# Fitting an antibody to the strands and helix of a DUF1902 protein

The surface covered by this antibody ran from a set of strands, across a short loop, to the face of a helix. Acidic side chains dotted it, and the helix also offered a hydrophobic patch. It belonged to a DUF1902 domain-containing protein from Candidatus Competibacteraceae.

Target sequence: MTTLEIRAIWDDEAQVWYSVSDEVPGLCVEARTLDELIDIATALTPELLEANRMTPVDPVQLHITAERTTLAKAA

Starting antibody Fv: VH: EVKLEESGGGLVQPGGSMKLSCVASGFSFERYAMNWVRQSPEKGLEWVAEINKFGSGVGTHYAESVKGRFTISRDDSKSSVYLQMNNLRPEDTGIYYCTRFQFPRSNYWGQGTLVTVSA VL: DIVLTQSPASLAVSLGQRATISCRASESVTIGKFNLLNWFQQKPGQPPKLLIYSASNLASGVPARFSGSGSGTDFSLNIHPMEEDDIAMYFCQQDTPGSLTFGGGTKLEIK

HC and LC mark the antibody's heavy and light chains, and numbering is sequential along each chain. Every structure and outcome here came from computational prediction, not from an experiment. Each candidate was built on the best design so far, the parent sequence, and compared with it.

At the start, CDR-H3 lay along the strand at target C28 to E30, and CDR-H2 met the loop at target P25 and G26. CDR-H1 reached target Y18, while CDR-L1 and CDR-L3 covered the helical surface from target D39 to L48.

## CDR-H3 and its neighbours at the strand

HC Y32->W + HC R100->D was predicted to weaken binding greatly. The tyrosine in CDR-H1 had grazed target C28 and E30, and the arginine in CDR-H3 had grazed that same glutamate. The candidate could not be placed reliably. A bulkier ring may have crowded the strand, or the new acid may have repelled target E30, but the pair left these possibilities unresolved.

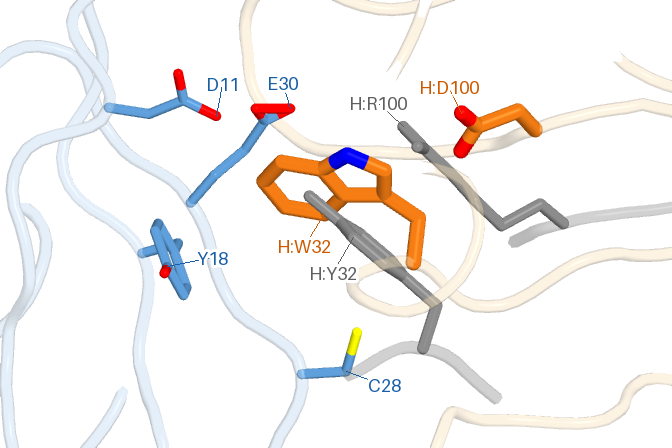
HC Y32->W + HC R100->D near target Y18, C28 and E30, with old side chains in gray, new ones in orange and target residues in blue. Each close-up shows one of several predicted models, with close polar atoms joined by dashes; the text counts only contacts that most of the models share.

With HC R105->D, predicted binding fell sharply. This CDR-H3 arginine had sat close to target R32, so reversing its charge might have looked like a way to turn repulsion into attraction. Yet no dependable complex emerged. The nearby target E30 may have made the site a poor home for an acid.

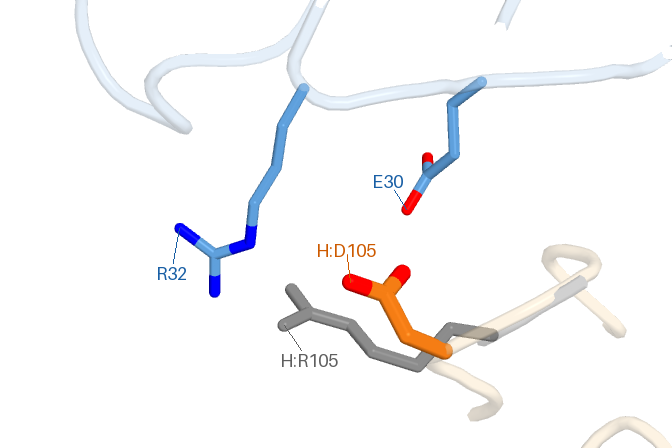
HC R105->D laid onto the parent's pose, beside target E30 and R32.

HC P104->R + LC K33->R was predicted to weaken binding. The CDR-H3 proline had rested against target E30, and the CDR-L1 lysine had formed a salt bridge with target D39. Arginine could in principle pair with either acid, but the candidate's position was uncertain. Losing proline's backbone constraint was one possible cause, though neither mutation was tested alone.

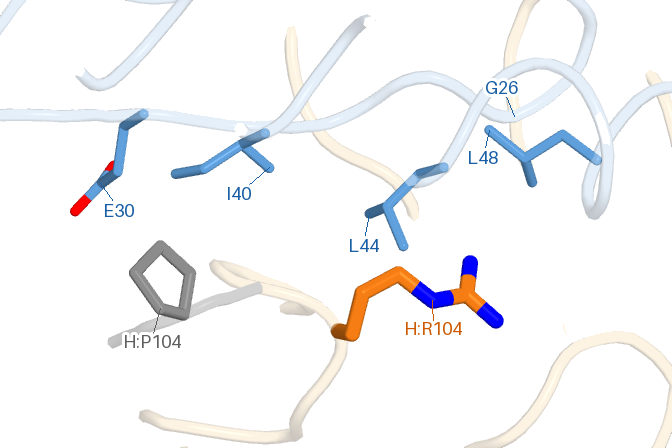
HC P104->R laid onto the parent's pose, with target E30, I40 and L44.

A large loss of predicted binding followed HC Q102->D + LC L36->V. The glutamine had lain along target C28, V29 and E30, hydrogen bonding to the backbone of V29, while the CDR-L1 leucine had touched target L44. The model found no convincing arrangement for the candidate. Both replacements were shorter, and one put another acid near target E30, so either could have contributed.

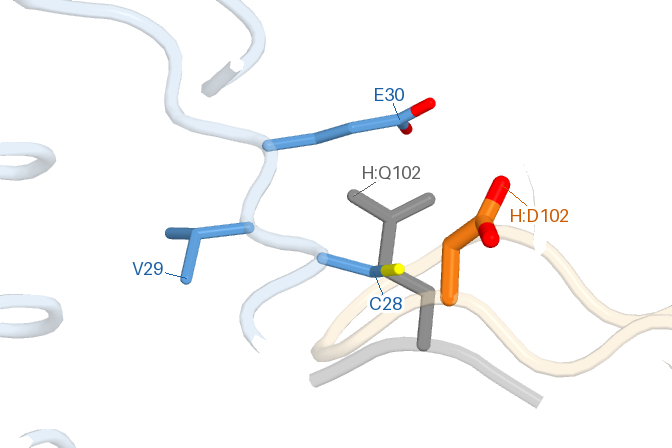
HC Q102->D beside target C28, V29 and E30.

HC R105->Y left predicted binding about the same. Tyrosine removed the like-charge pairing with target R32, lay against target E30, A31 and R32, and hydrogen bonded to target E36. These attractive-looking contacts brought no net benefit, and the starting design remained the parent sequence.

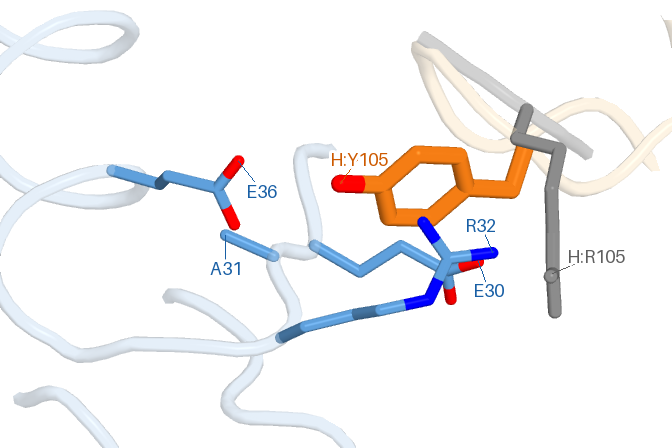
HC R105->Y with target E30, A31, R32 and E36.

## CDR-H2 and the loop leading into the strand

Predicted binding hardly moved with HC F54->L. Phenylalanine had leaned on target P25, whereas leucine settled against target D22. The position seemed able to accommodate a smaller hydrophobic side chain by changing partners, but the mutation was not kept.

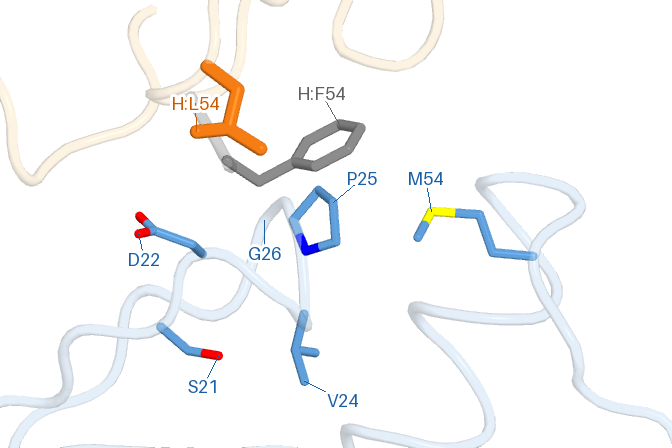
HC F54->L beside the target loop containing D22 and P25.

The pair HC G55->M + HC F103->L lowered predicted binding. In CDR-H2, methionine turned a slight touch on target D22 into side-chain contact and a backbone hydrogen bond. In CDR-H3, leucine kept phenylalanine's backbone bond to target E30 and its contact with L44, added a backbone bond to C28, and lost I40.

Elsewhere, HC R100 gained a salt bridge with target E30, but HC P104 left that residue and HC H61 lost its hydrogen bond to target N52. The losses may have outweighed the gains, though neither mutation could be singled out.

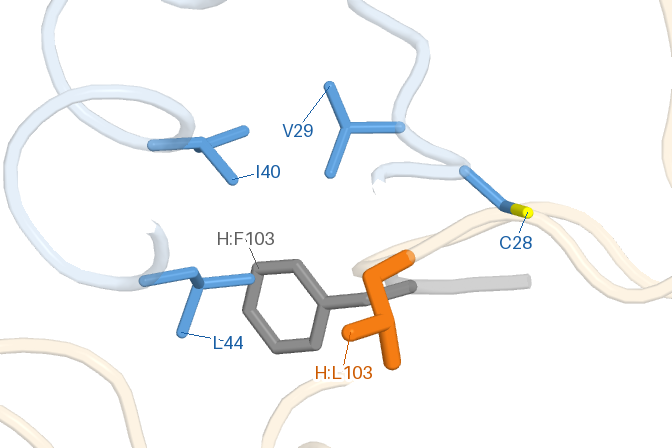
HC F103->L with target C28, V29, I40 and L44.

## The light chain on the helix

LC P97->Y was predicted to weaken binding severely. This CDR-L3 proline had nestled against target E47 and L48, and with tyrosine there was no trustworthy placement of the antibody. The large ring may not have fitted so close to the helix, or the loop may have needed proline to hold its shape.

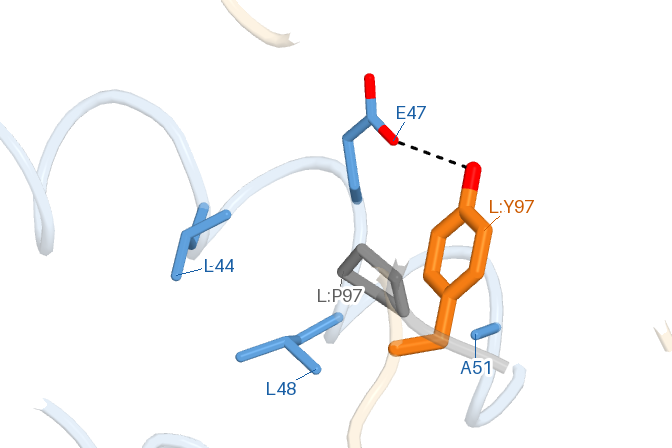
LC P97->Y facing target L44, E47, L48 and A51.

For LC G32->S, the prediction was stronger binding. Glycine had made no consistent contact, and serine only brushed target A43. So light a touch hardly explained the gain, although replacing a flexible glycine may have steadied CDR-L1 between its contacting residues. This candidate became the parent sequence.

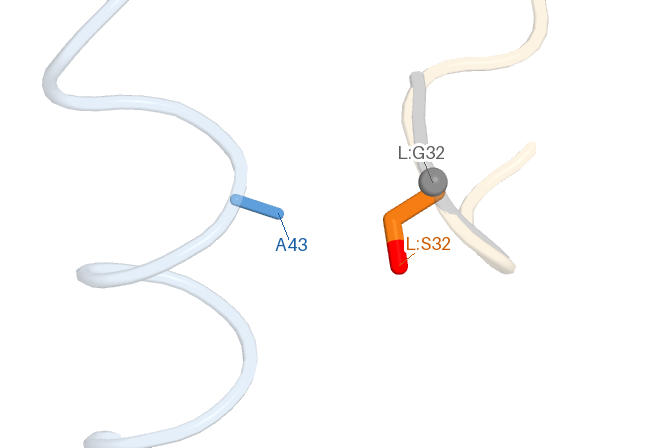
LC G32->S near target A43.

## Around the strand and the helix's hydrophobic face

HC R105->K reduced predicted binding despite conserving the charge. In the new parent, arginine formed a salt bridge with target E30 while still lying near target R32. Lysine only skimmed E30, and HC F54 also lost contact with target E23. The shorter side chain apparently could not reproduce arginine's interaction in this setting.

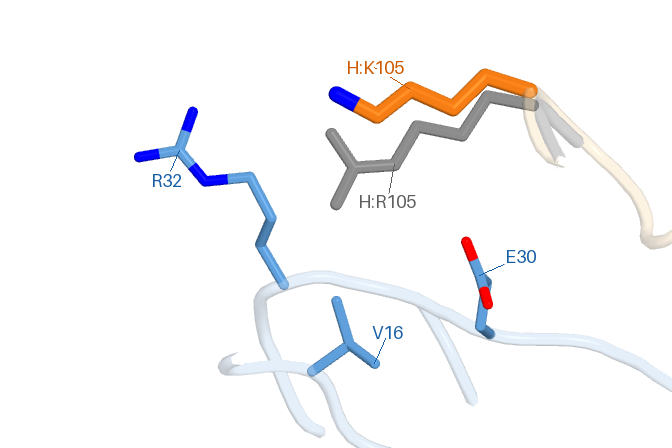
HC R105->K with target V16, E30 and R32.

Combining HC A33->P + LC L36->R was predicted to weaken binding substantially. The CDR-H1 alanine had just reached target C28, and the leucine was only lightly touching target L44. No reliable binding geometry was found. Proline could have distorted the heavy-chain backbone, while arginine would have brought a charge toward a hydrophobic patch, and either might account for the result.

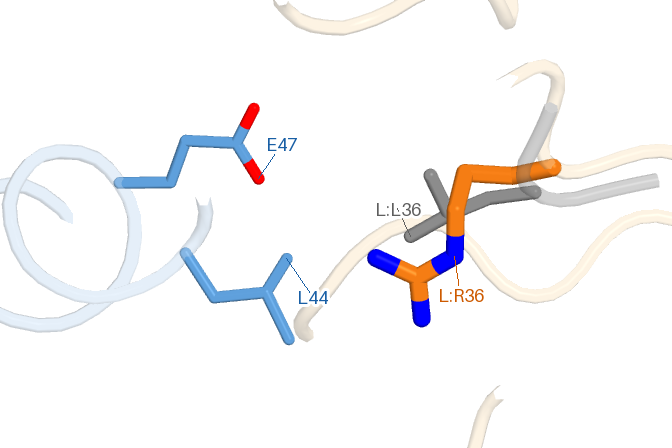
LC L36->R near target L44 and E47.

HC A33->I + HC F103->Y was predicted to strengthen binding greatly. Isoleucine reached target G26 and C28, where alanine had only grazed C28. Tyrosine preserved phenylalanine's backbone hydrogen bonds to target C28 and E30 and its contacts with V29 and L44, while giving up I40. Next door to the isoleucine, HC Y32 now lay against target E30 and hydrogen bonded to it.

A snugger fit of CDR-H1 against the strand was a plausible explanation, but the credit belonged to the pair. Both mutations entered the parent sequence.

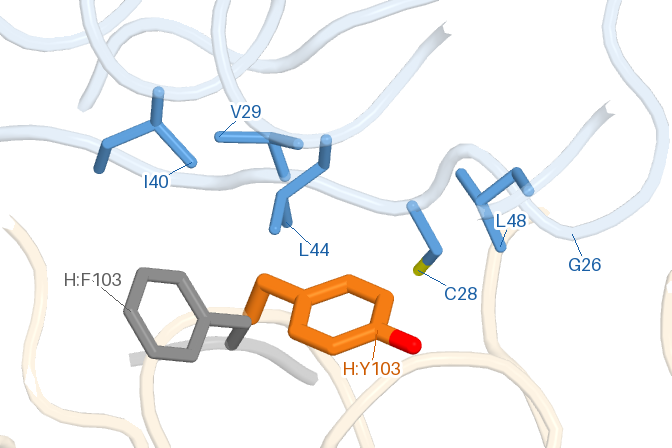
HC F103->Y among target C28, V29, I40 and L44.

## The heavy chain beside the target loop

Predicted binding rose with HC N52->F. The CDR-H2 asparagine had made only glancing contact with target P25 and G26, and phenylalanine covered both, while HC I33 gave up its contact with G26. A proline ring and a glycine's exposed backbone make a good resting place for a flat aromatic group, which probably explained the gain. The mutation was carried forward.

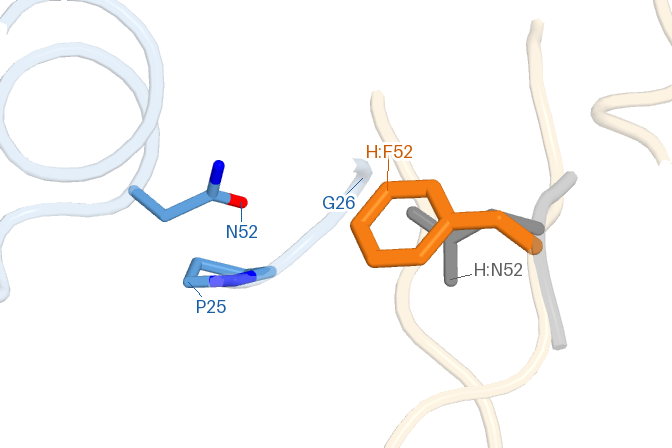
HC N52->F with target P25, G26 and N52.

HC S28->T made no appreciable difference to predicted binding. Neither serine nor threonine at this CDR-H1 position had a lasting contact with the target, so the extra methyl group presumably had nothing to engage. The parent kept its serine.

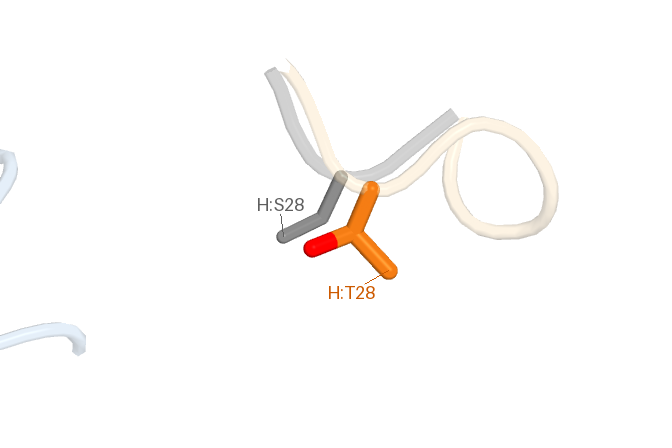
HC S28->T, with no target residue close enough to be drawn.

## The rim of the interface

LC K33->P was essentially neutral for predicted binding. Lysine had lain against target D39 and formed a salt bridge with it, whereas proline made no regular contact. That bridge may have been worth little, as is common where water competes for exposed charges. The lysine stayed.

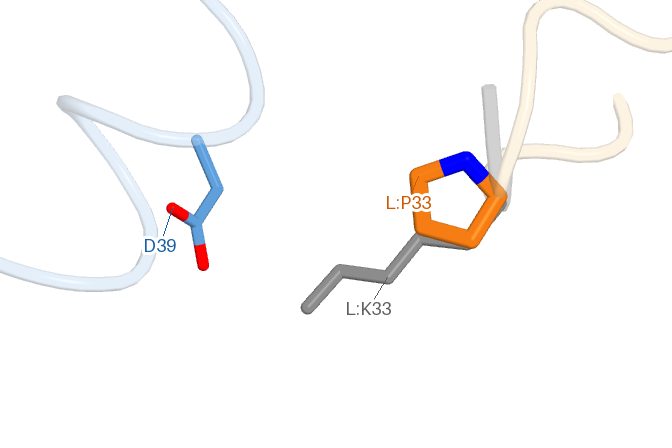
LC K33->P near target D39.

With LC G98->M, predicted binding again held roughly level. Methionine in CDR-L3 made fuller contact with target A51 than glycine had. Covering a small alanine with a long, flexible side chain apparently offered no net advantage, and the parent was unchanged.

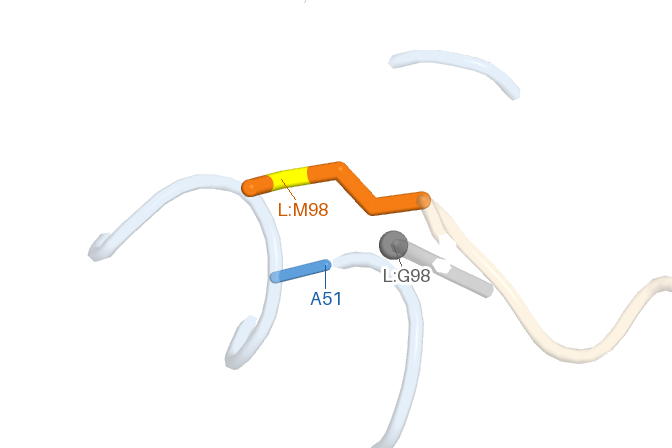
LC G98->M beside target A51.

HC R105->P was predicted to strengthen binding and was kept. In this parent, the arginine no longer had any persistent target contact. Proline had none either, and HC Q102 lost its contact with target C28, so the contacts did not explain the improvement. Following HC P104, another proline may have stiffened CDR-H3 in a useful shape, with no salt bridge left to sacrifice.

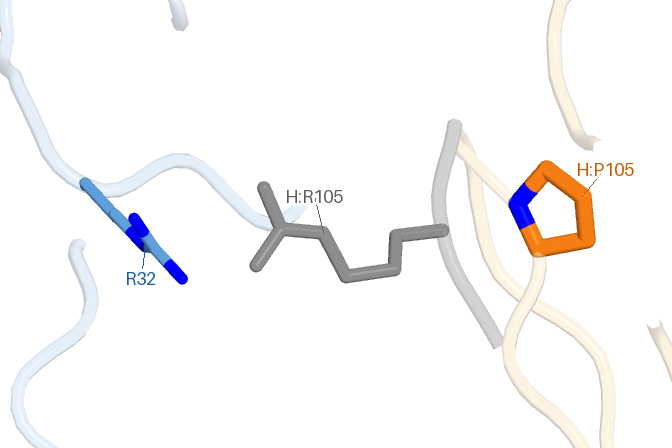
HC R105->P near target R32.

## What this surface wants from a binder

The best design overall carried HC A33->I + HC N52->F + HC F103->Y + HC R105->P + LC G32->S. It was predicted to bind far more strongly than the starting antibody, and its interface was modelled with confidence.

Final sequence: VH: EVKLEESGGGLVQPGGSMKLSCVASGFSFERYIMNWVRQSPEKGLEWVAEIFKFGSGVGTHYAESVKGRFTISRDDSKSSVYLQMNNLRPEDTGIYYCTRFQYPPSNYWGQGTLVTVSA VL: DIVLTQSPASLAVSLGQRATISCRASESVTISKFNLLNWFQQKPGQPPKLLIYSASNLASGVPARFSGSGSGTDFSLNIHPMEEDDIAMYFCQQDTPGSLTFGGGTKLEIK

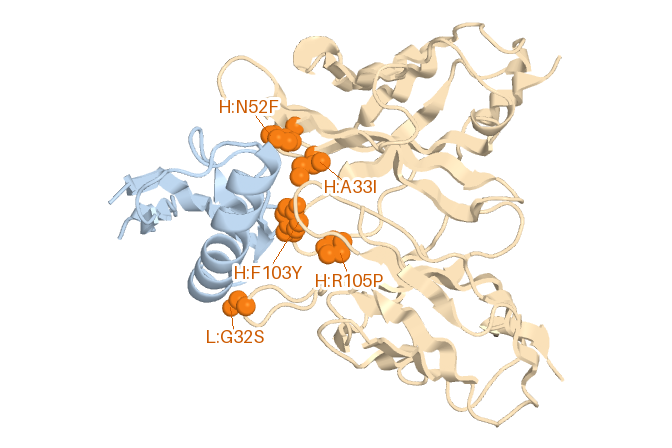
The whole final complex, with the target in pale blue, the binder in pale orange and side chains that differ from the start as orange spheres.

Along the strand, the predictions favored backbone pairing between HC 103 and target C28 and E30, with an aromatic side chain reaching target L44. Tyrosine there was favored together with a hydrophobic isoleucine at HC 33, against target C28. Hydrogen-bond donors surrounded target E30 in the final model: HC Y32, HC Q102 and HC R31, which formed salt bridges with both it and target D11.

Over the loop at target P25 and G26, the predictions favored an aromatic ring at HC 52, beside a hydrophobic HC 54 that had tolerated leucine. The framework residue HC H61 added hydrogen bonds to target N52 and the backbone of A51. On the helix, the nonpolar LC I31, LC F34 and LC P97 provided the cover, while the salt bridge from LC K33 appeared dispensable. Serine at LC 32 and proline at HC 105 were preferred, possibly for their effects on loop shape.

The predictions argued against tyrosine at LC 97, lysine or aspartate at HC 105, and new acids in CDR-H3 near target E30. Every candidate with such an acid was predicted to bind far more weakly, though only HC R105->D was tested alone. Replacing LC L36 also went badly, but always alongside another mutation. Added contacts at the rim brought little on their own, and the predictions chiefly rewarded a close fit over the target's strand and loop.